# Side-chain replacements in a minibinder against a LytTR family regulator

The target is a LytTR family transcriptional regulator from *Spirosoma profusum*, possibly just one domain of it.

Target sequence: METIELRGTKSRRRVEIRFIEYCVSDGNYTYVYLKGEQPVLMAKTLLRFAEQLPNFIRIHKGTLVNPAHIIGHRSQKGNVLVCLSGDRALLVSRRRATGFRQQLFGQTN

Starting binder: NNKKNGEGYSDEEKARFAVNLMRIQKSRIASYAKKGENKKALALIKAVKDFVFAAEEVVKKMSPKDREEFEKLYREILEIEKKIKAQ

Predicted starting complex, target first:
Amino acid sequence: METIELRGTKSRRRVEIRFIEYCVSDGNYTYVYLKGEQPVLMAKTLLRFAEQLPNFIRIHKGTLVNPAHIIGHRSQKGNVLVCLSGDRALLVSRRRATGFRQQLFGQTN
Amino acid sequence: NNKKNGEGYSDEEKARFAVNLMRIQKSRIASYAKKGENKKALALIKAVKDFVFAAEEVVKKMSPKDREEFEKLYREILEIEKKIKAQ
Repeated sequence: METIELRGTKSRRRVEIRFIEYCVSDGNYTYVYLKGEQPVLMAKTLLRFAEQLPNFIRIHKGTLVNPAHIIGHRSQKGNVLVCLSGDRALLVSRRRATGFRQQLFGQTN
Repeated sequence: NNKKNGEGYSDEEKARFAVNLMRIQKSRIASYAKKGENKKALALIKAVKDFVFAAEEVVKKMSPKDREEFEKLYREILEIEKKIKAQ
């Protein structure tokens, strides 16, 4: 199983990458949203964390999504709305919407 | 009271997405395997396994027809993996 270290403010833990649904930037910190758990606030920037997660899709400047958890998407007025396995919906910025479908399906981009 | 964000993401729409994704990925996996690009095929197979893990609740709510197709596609993908690893 592929795992990654989540460095919290007072603790560290290893999690399987497949449990990570998405990540949201909060300044120099990152909220990591996990399947079936409360999010973890990690003392690492989203940019630095993204380097460890090459298969994740950046849908917004502050948001990184695990494509394994994408269970639906649709266009809304030039934007893309993605539905995750946890029934959350996230907006893909217009700038990134064009490349999103190609990243999700593995086509040339 | 949590209205589902992205109203219109019914169980049927999620099921349709999941089955379609499996069809696409099986096609790509089979193509890489046929070309002898086994590392690429195995990488996609791993991505499929992660998706199946994440989509567990969606699969449970599928119609019998959609679930049968989903499971058939998954078995076919695993057979490709088995052939690659037997080399």

All structures and outcomes described here are model predictions, with no experimental test behind them.

## 1. F51Y

Phe51, in the binder's second helix, rests against the target's Ala68, and F51Y adds a hydroxyl to its ring. The design is far less likely to bind, by the model, than the starting binder, which remains the reference. No reliable bound arrangement emerges. An alanine methyl offers a hydroxyl no partner, so the cost may lie in burying a polar group or in altering the ring's fit.

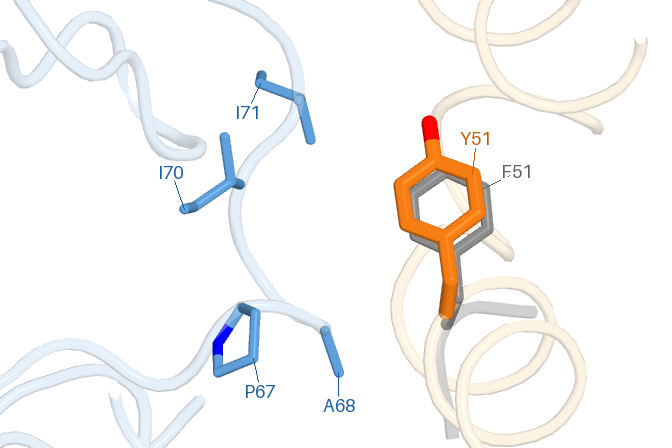
F51Y near target Pro67, Ala68, Ile70 and Ile71, with the old side chain gray, the new one orange and target residues blue. Here and below, any dashes link polar atoms that lie close in one sampled model; the description keeps to bonds found in a majority of the models.

## 2. F53Y

F53Y makes the same change at binder Phe53, which lies against target Arg18, Phe19 and Lys35. Computed binding goes down sharply, and the model cannot place the binder with any certainty. Although two of those neighbors are charged, arginine and lysine have long hydrocarbon stems, and the site may prefer a wholly nonpolar ring against them.

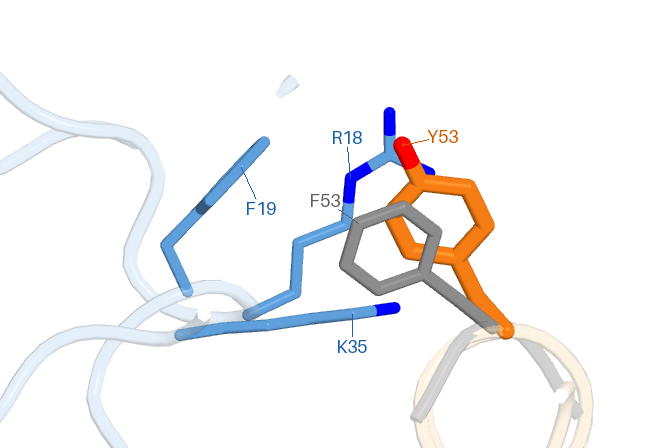
F53Y, overlaid on the reference pose, with target Arg18, Phe19 and Lys35.

## 3. A55Y

Binder Ala55, in the second helix, has no persistent contact with the target. Replacing it with tyrosine is predicted to be strongly deleterious, leaving no well-defined complex. Lost contacts cannot explain this. More likely, the ring needs room that is unavailable, either within the binder or where the helix meets the target.

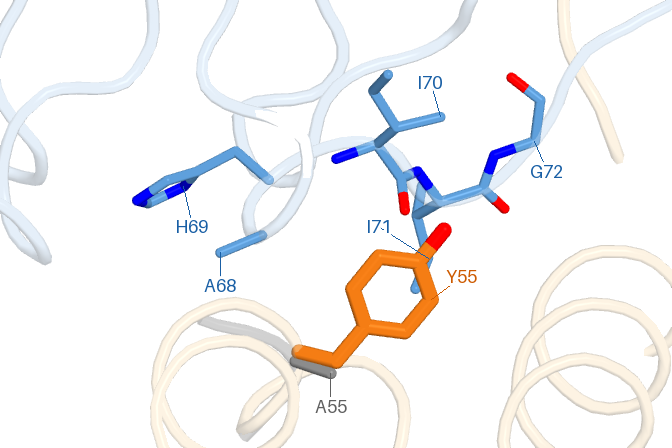
A55Y, overlaid on the reference pose, with target residues Ala68 through Gly72.

## 4. V58K

Further along that helix, Val58 touches Ile71 on a target strand. V58K exchanges its compact, branched side chain for a long, charged one. The calculation heavily disfavors the design and finds no convincing way to dock it. Valine against isoleucine is a simple hydrophobic match, and lysine probably spoils it by bringing a charge to a surface that cannot compensate for lost water.

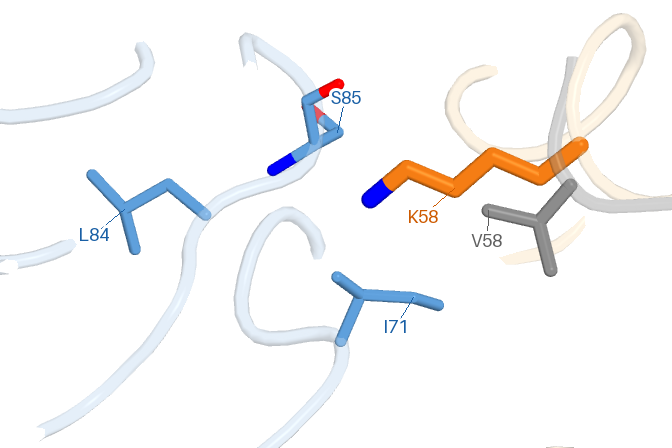
V58K, overlaid on the reference pose, with target Ile71, Leu84 and Ser85.

## 5. R28E

Arg28, in the binder's first helix, hydrogen-bonds to the backbone of target Phe105 and lies against Phe105 and Gly106. With R28E, which reverses the charge, the binder is predicted to bind much more weakly, and its position becomes uncertain. Phe105 is at the end of a helix, where exposed carbonyls welcome a positive hydrogen-bond donor. Glutamate is shorter, negative and unable to donate, which plausibly accounts for the loss.

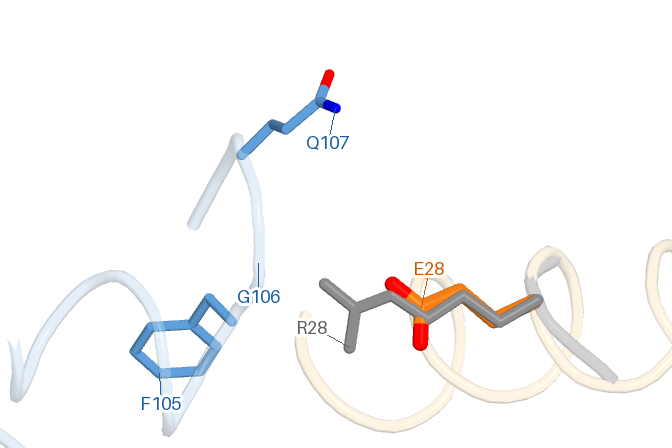
R28E beside target Phe105, Gly106 and Gln107.

## 6. F51L

F51L puts a smaller, aliphatic side chain in place of the binder ring that meets target Ala68. Computed binding falls steeply, with no dependable model of the complex. Since both leucine and tyrosine fare badly, neither hydrophobicity nor aromaticity alone seems sufficient. The exact shape of phenylalanine may matter, perhaps for the binder's own packing as well as for the interface.

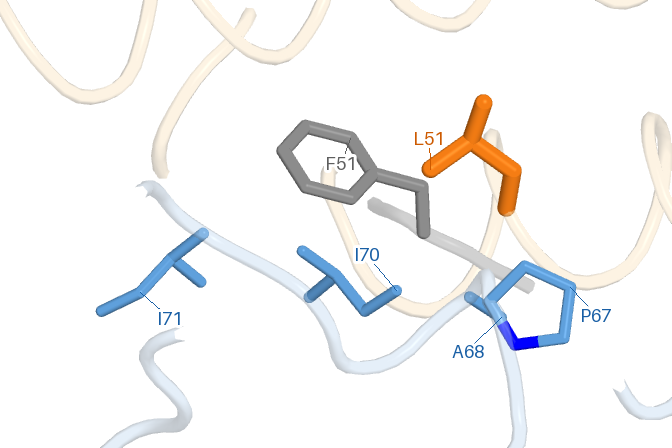
F51L near target Pro67, Ala68, Ile70 and Ile71.

## 7. A54E

The methyl group of binder Ala54 sits against His69 in a target helix, and A54E extends it into an acidic side chain. This design is much less likely to bind, by the model, which settles on no clear placement. An alanine contact implies that the two backbones approach closely, so glutamate probably lacks space, and partly burying its charge could add to the cost.

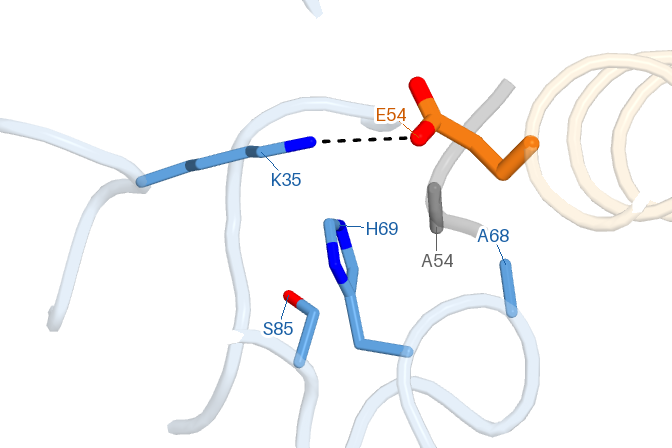
A54E with target Lys35, Ala68, His69 and Ser85.

## 8. F53L

F53L keeps binder position 53 nonpolar but removes the ring that contacts target Arg18, Phe19 and Lys35. The replacement is strongly disfavored by the calculation, and the bound geometry is unresolved. Leucine presumably cannot provide the broad, flat face that suits an aromatic neighbor and two cationic ones. Taken with the tyrosine result, this suggests a need for the unsubstituted ring.

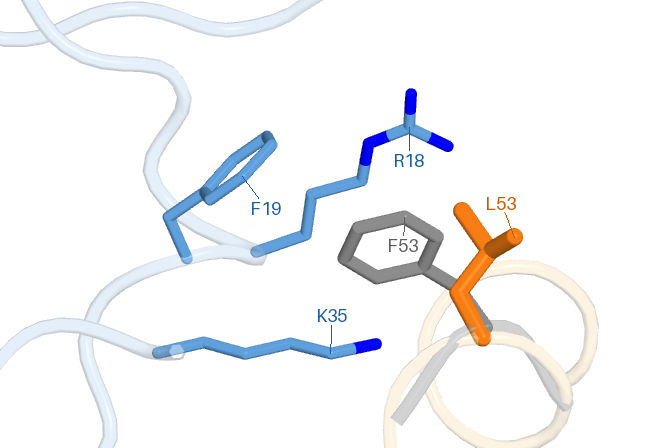
F53L, overlaid on the reference pose, with target Arg18, Phe19 and Lys35.

## 9. A18V

Ala18, in the binder's first helix, makes no lasting target contact, and A18V enlarges it modestly. The change is predicted to be neutral and is not kept. Val18 also stays clear of the target. Elsewhere, binder Glu56 gains a salt bridge to target Lys35, while binder Phe17 loses touch with target Ile70 and Leu104, and binder Ile24 with target Phe105. These gains and losses may roughly cancel.

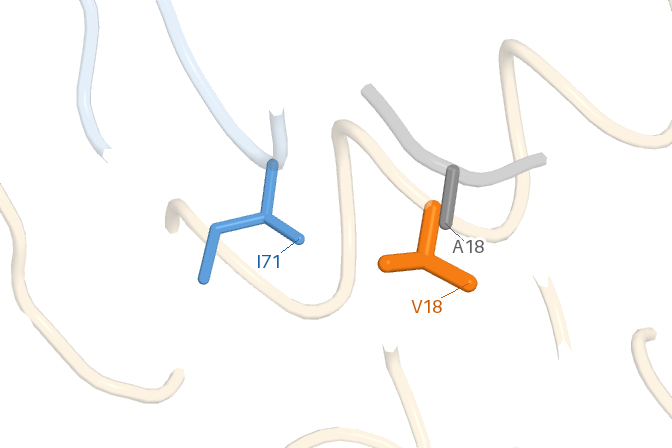
A18V near target Ile71.

## 10. A54L

A54L places a larger, uncharged side chain where the binder's Ala54 meets target His69. Predicted binding is much weaker, and the model offers no trustworthy complex. Leucine and glutamate differ in polarity but both add bulk, so size is the simplest shared explanation. This position seems to need a side chain small enough to let the helix lie close.

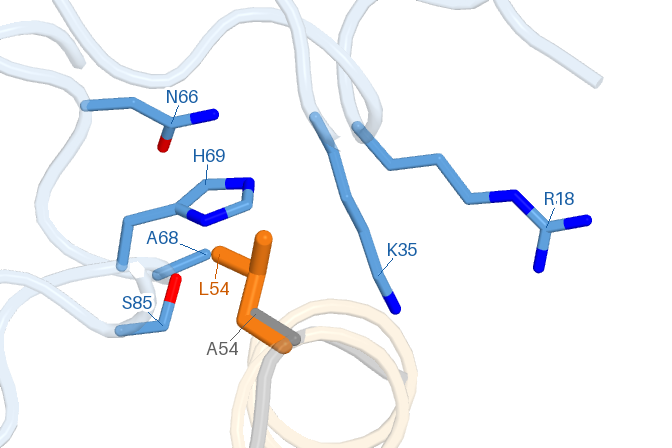
A54L, overlaid on the reference pose, with target Arg18, Lys35, Asn66, Ala68, His69 and Ser85.

## 11. Y9F

Tyr9, in the loop before the binder's first helix, lies across target Gly72, His73, Arg74 and Cys83 and hydrogen-bonds to the backbone of Arg74 and Leu81. Y9F removes its hydroxyl. Computed binding goes up substantially, and this design becomes the reference.

Phe9 gives up the hydrogen bonds but keeps the packing and extends it to target Leu81 and Val82. The ring may settle more fully against these strands without a hydroxyl to accommodate. A hydrogen bond at an interface replaces bonds to water, so it need not be worth more than good nonpolar contact.

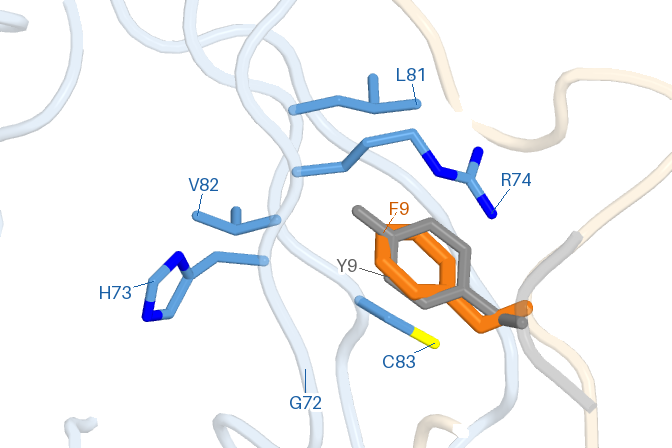
Y9F against target Gly72, His73, Arg74, Leu81, Val82 and Cys83.

## 12. F53V

On the Y9F background, F53V shortens the binder side chain that covers target Arg18, Phe19 and Lys35. The design is far less likely to bind, by the model, and is set aside. The binder shifts on the target, with Val53 only grazing Arg18 and no longer reaching Phe19 or Lys35. As with leucine, the smaller side chain apparently cannot span this patch, and phenylalanine remains preferred over every alternative tried.

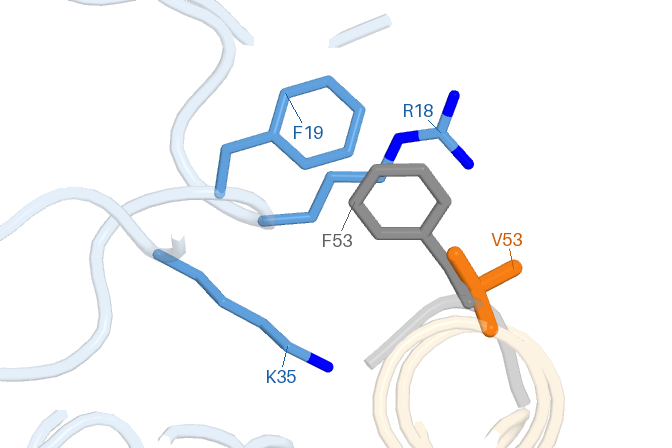
F53V with target Arg18, Phe19 and Lys35.

## 13. I24F

Binder Ile24, in the first helix, leans on target Phe105. I24F sets an aromatic ring opposite that ring. The replacement is predicted to be highly deleterious, and the binding mode is no longer well defined. Aromatic pairs need the right spacing and angle, and a rigid phenylalanine probably does not fit the space that isoleucine fills.

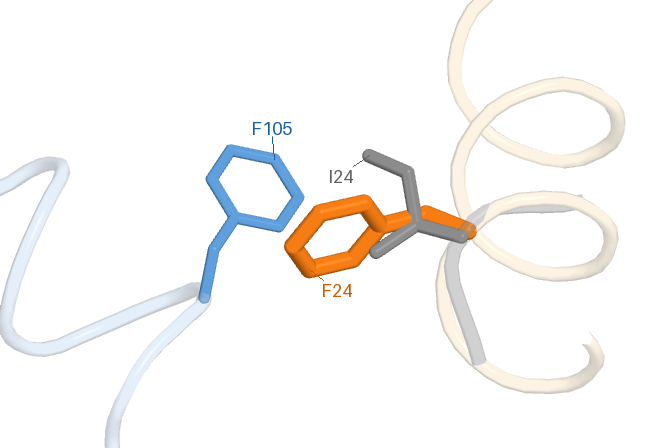
I24F, overlaid on the reference pose, beside target Phe105.

## 14. E7K

E7K reverses the charge of Glu7, a residue in the binder's N-terminal loop with no stable target contact. Computed binding is essentially unchanged, so the reference keeps glutamate. Lys7 finds no partner either, and the side chain probably spends most of its time in solvent, where its sign matters little.

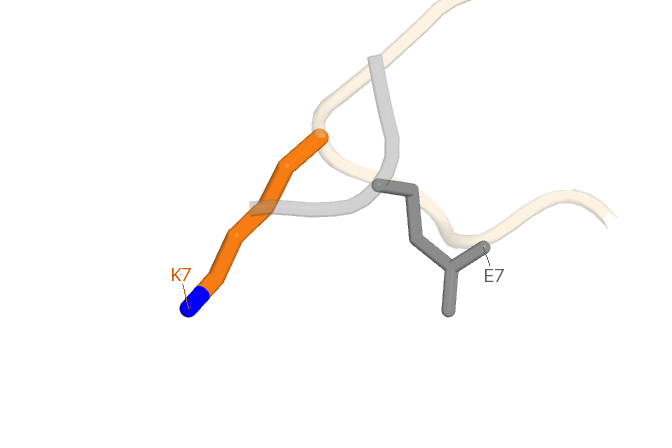
E7K, with no target residue close enough to be drawn.

## 15. L44K

Leu44, in the binder's second helix, does not consistently touch the target, and L44K makes it charged. The calculation neither favors nor disfavors the replacement, which is not carried forward. Lys44 likewise forms no regular contact. Unlike position 58, this site is presumably open enough for the amino group to stay hydrated.

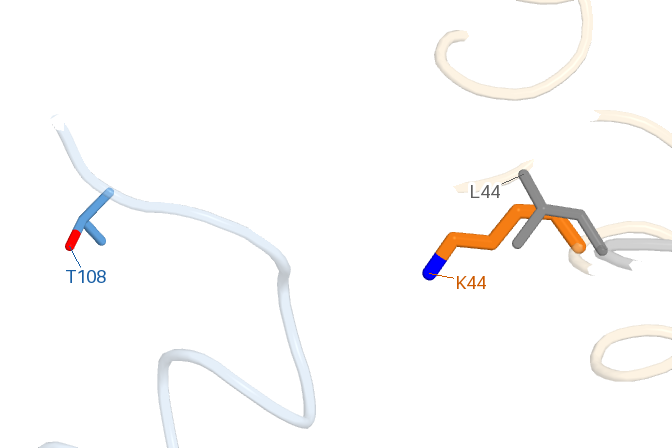
L44K near target Thr108.

## 16. L21F

Binder Leu21 contacts target Phe105 from one helical turn before Ile24. With phenylalanine at position 21, the design is predicted to bind about as tightly as the reference, and leucine is retained. Phe21 meets the same target ring and recruits nothing new. There seems to be more room here than at position 24, but filling it brings no evident benefit.

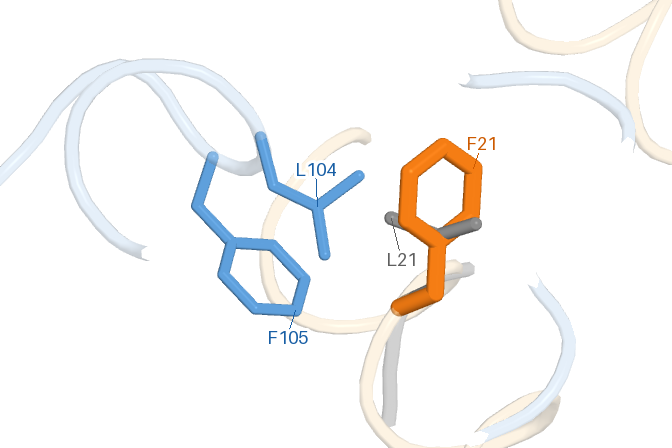
L21F beside target Leu104 and Phe105.

## 17. A47F

Ala47, in the binder's second helix, has no sustained contact with the target, and A47F gives it a large nonpolar ring. The design is more likely to bind, by the model, and becomes the reference.

Phe47 reaches target Pro67 and Ala68, whose hydrocarbon surfaces suit an aromatic face. In the N-terminal loop, binder Asn5 now touches target Asp87 and binder Glu7 touches target Ala89, while binder Phe9 loses its contact with target Val82. The added hydrophobic packing at position 47 is the likeliest source of the gain, though the loop changes may contribute.

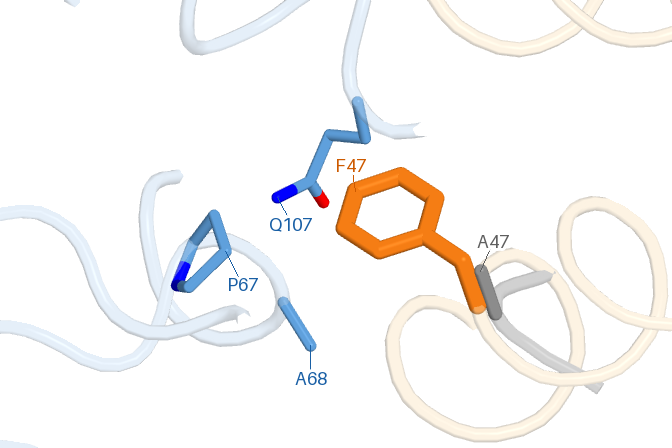
A47F with target Pro67, Ala68 and Gln107.

## What the predictions favor

The best design is Y9F+A47F, which has a confidently modelled interface and is far more likely to bind, by the model, than the starting binder.

Final binder: NNKKNGEGFSDEEKARFAVNLMRIQKSRIASYAKKGENKKALALIKFVKDFVFAAEEVVKKMSPKDREEFEKLYREILEIEKKIKAQ

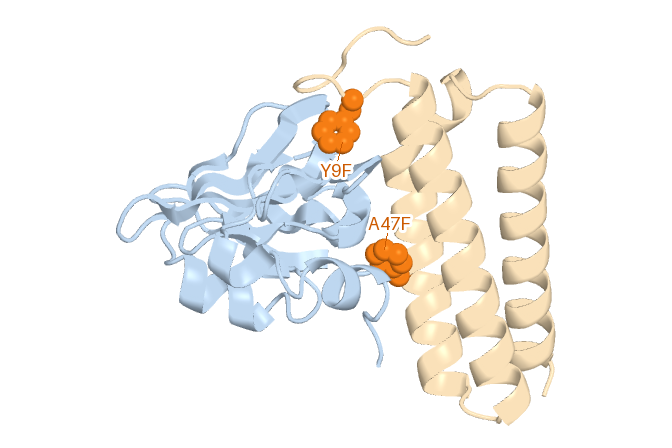
The final complex, with the target pale blue, the binder pale orange and the side chains that differ from the start as orange spheres.

The predictions favor a largely nonpolar interface with closely fitted side chains. Binder position 9 prefers phenylalanine to tyrosine against the target strands around Gly72 and Cys83. Binder Phe17, never varied, covers the neighboring stretch from Ile70 to His73 as well as Leu104. Target Phe105 is met by leucine or phenylalanine at binder position 21, isoleucine at 24 and a backbone hydrogen bond from Arg28. The binder's Glu13, Lys14 and Lys46 form salt bridges to target Arg74, Asp87 and Glu2, respectively, though their contributions were not probed.

Along the binder's second helix, the model favors phenylalanine at 47 against target Pro67 and Ala68, and at 53 against Arg18, Phe19 and Lys35. It also favors keeping Phe51, although the final model no longer shows that residue's Ala68 contact. Binder position 54 should stay small against target His69, and 58 nonpolar against Ile71.

The changes to avoid, on these predictions, are extra bulk at binder positions 24, 54 and 55, a hydroxyl or loss of the ring at 51 and 53, an acid at 28 and lysine at 58. Positions 7, 18 and 44 tolerate the replacements tried, without a computed gain.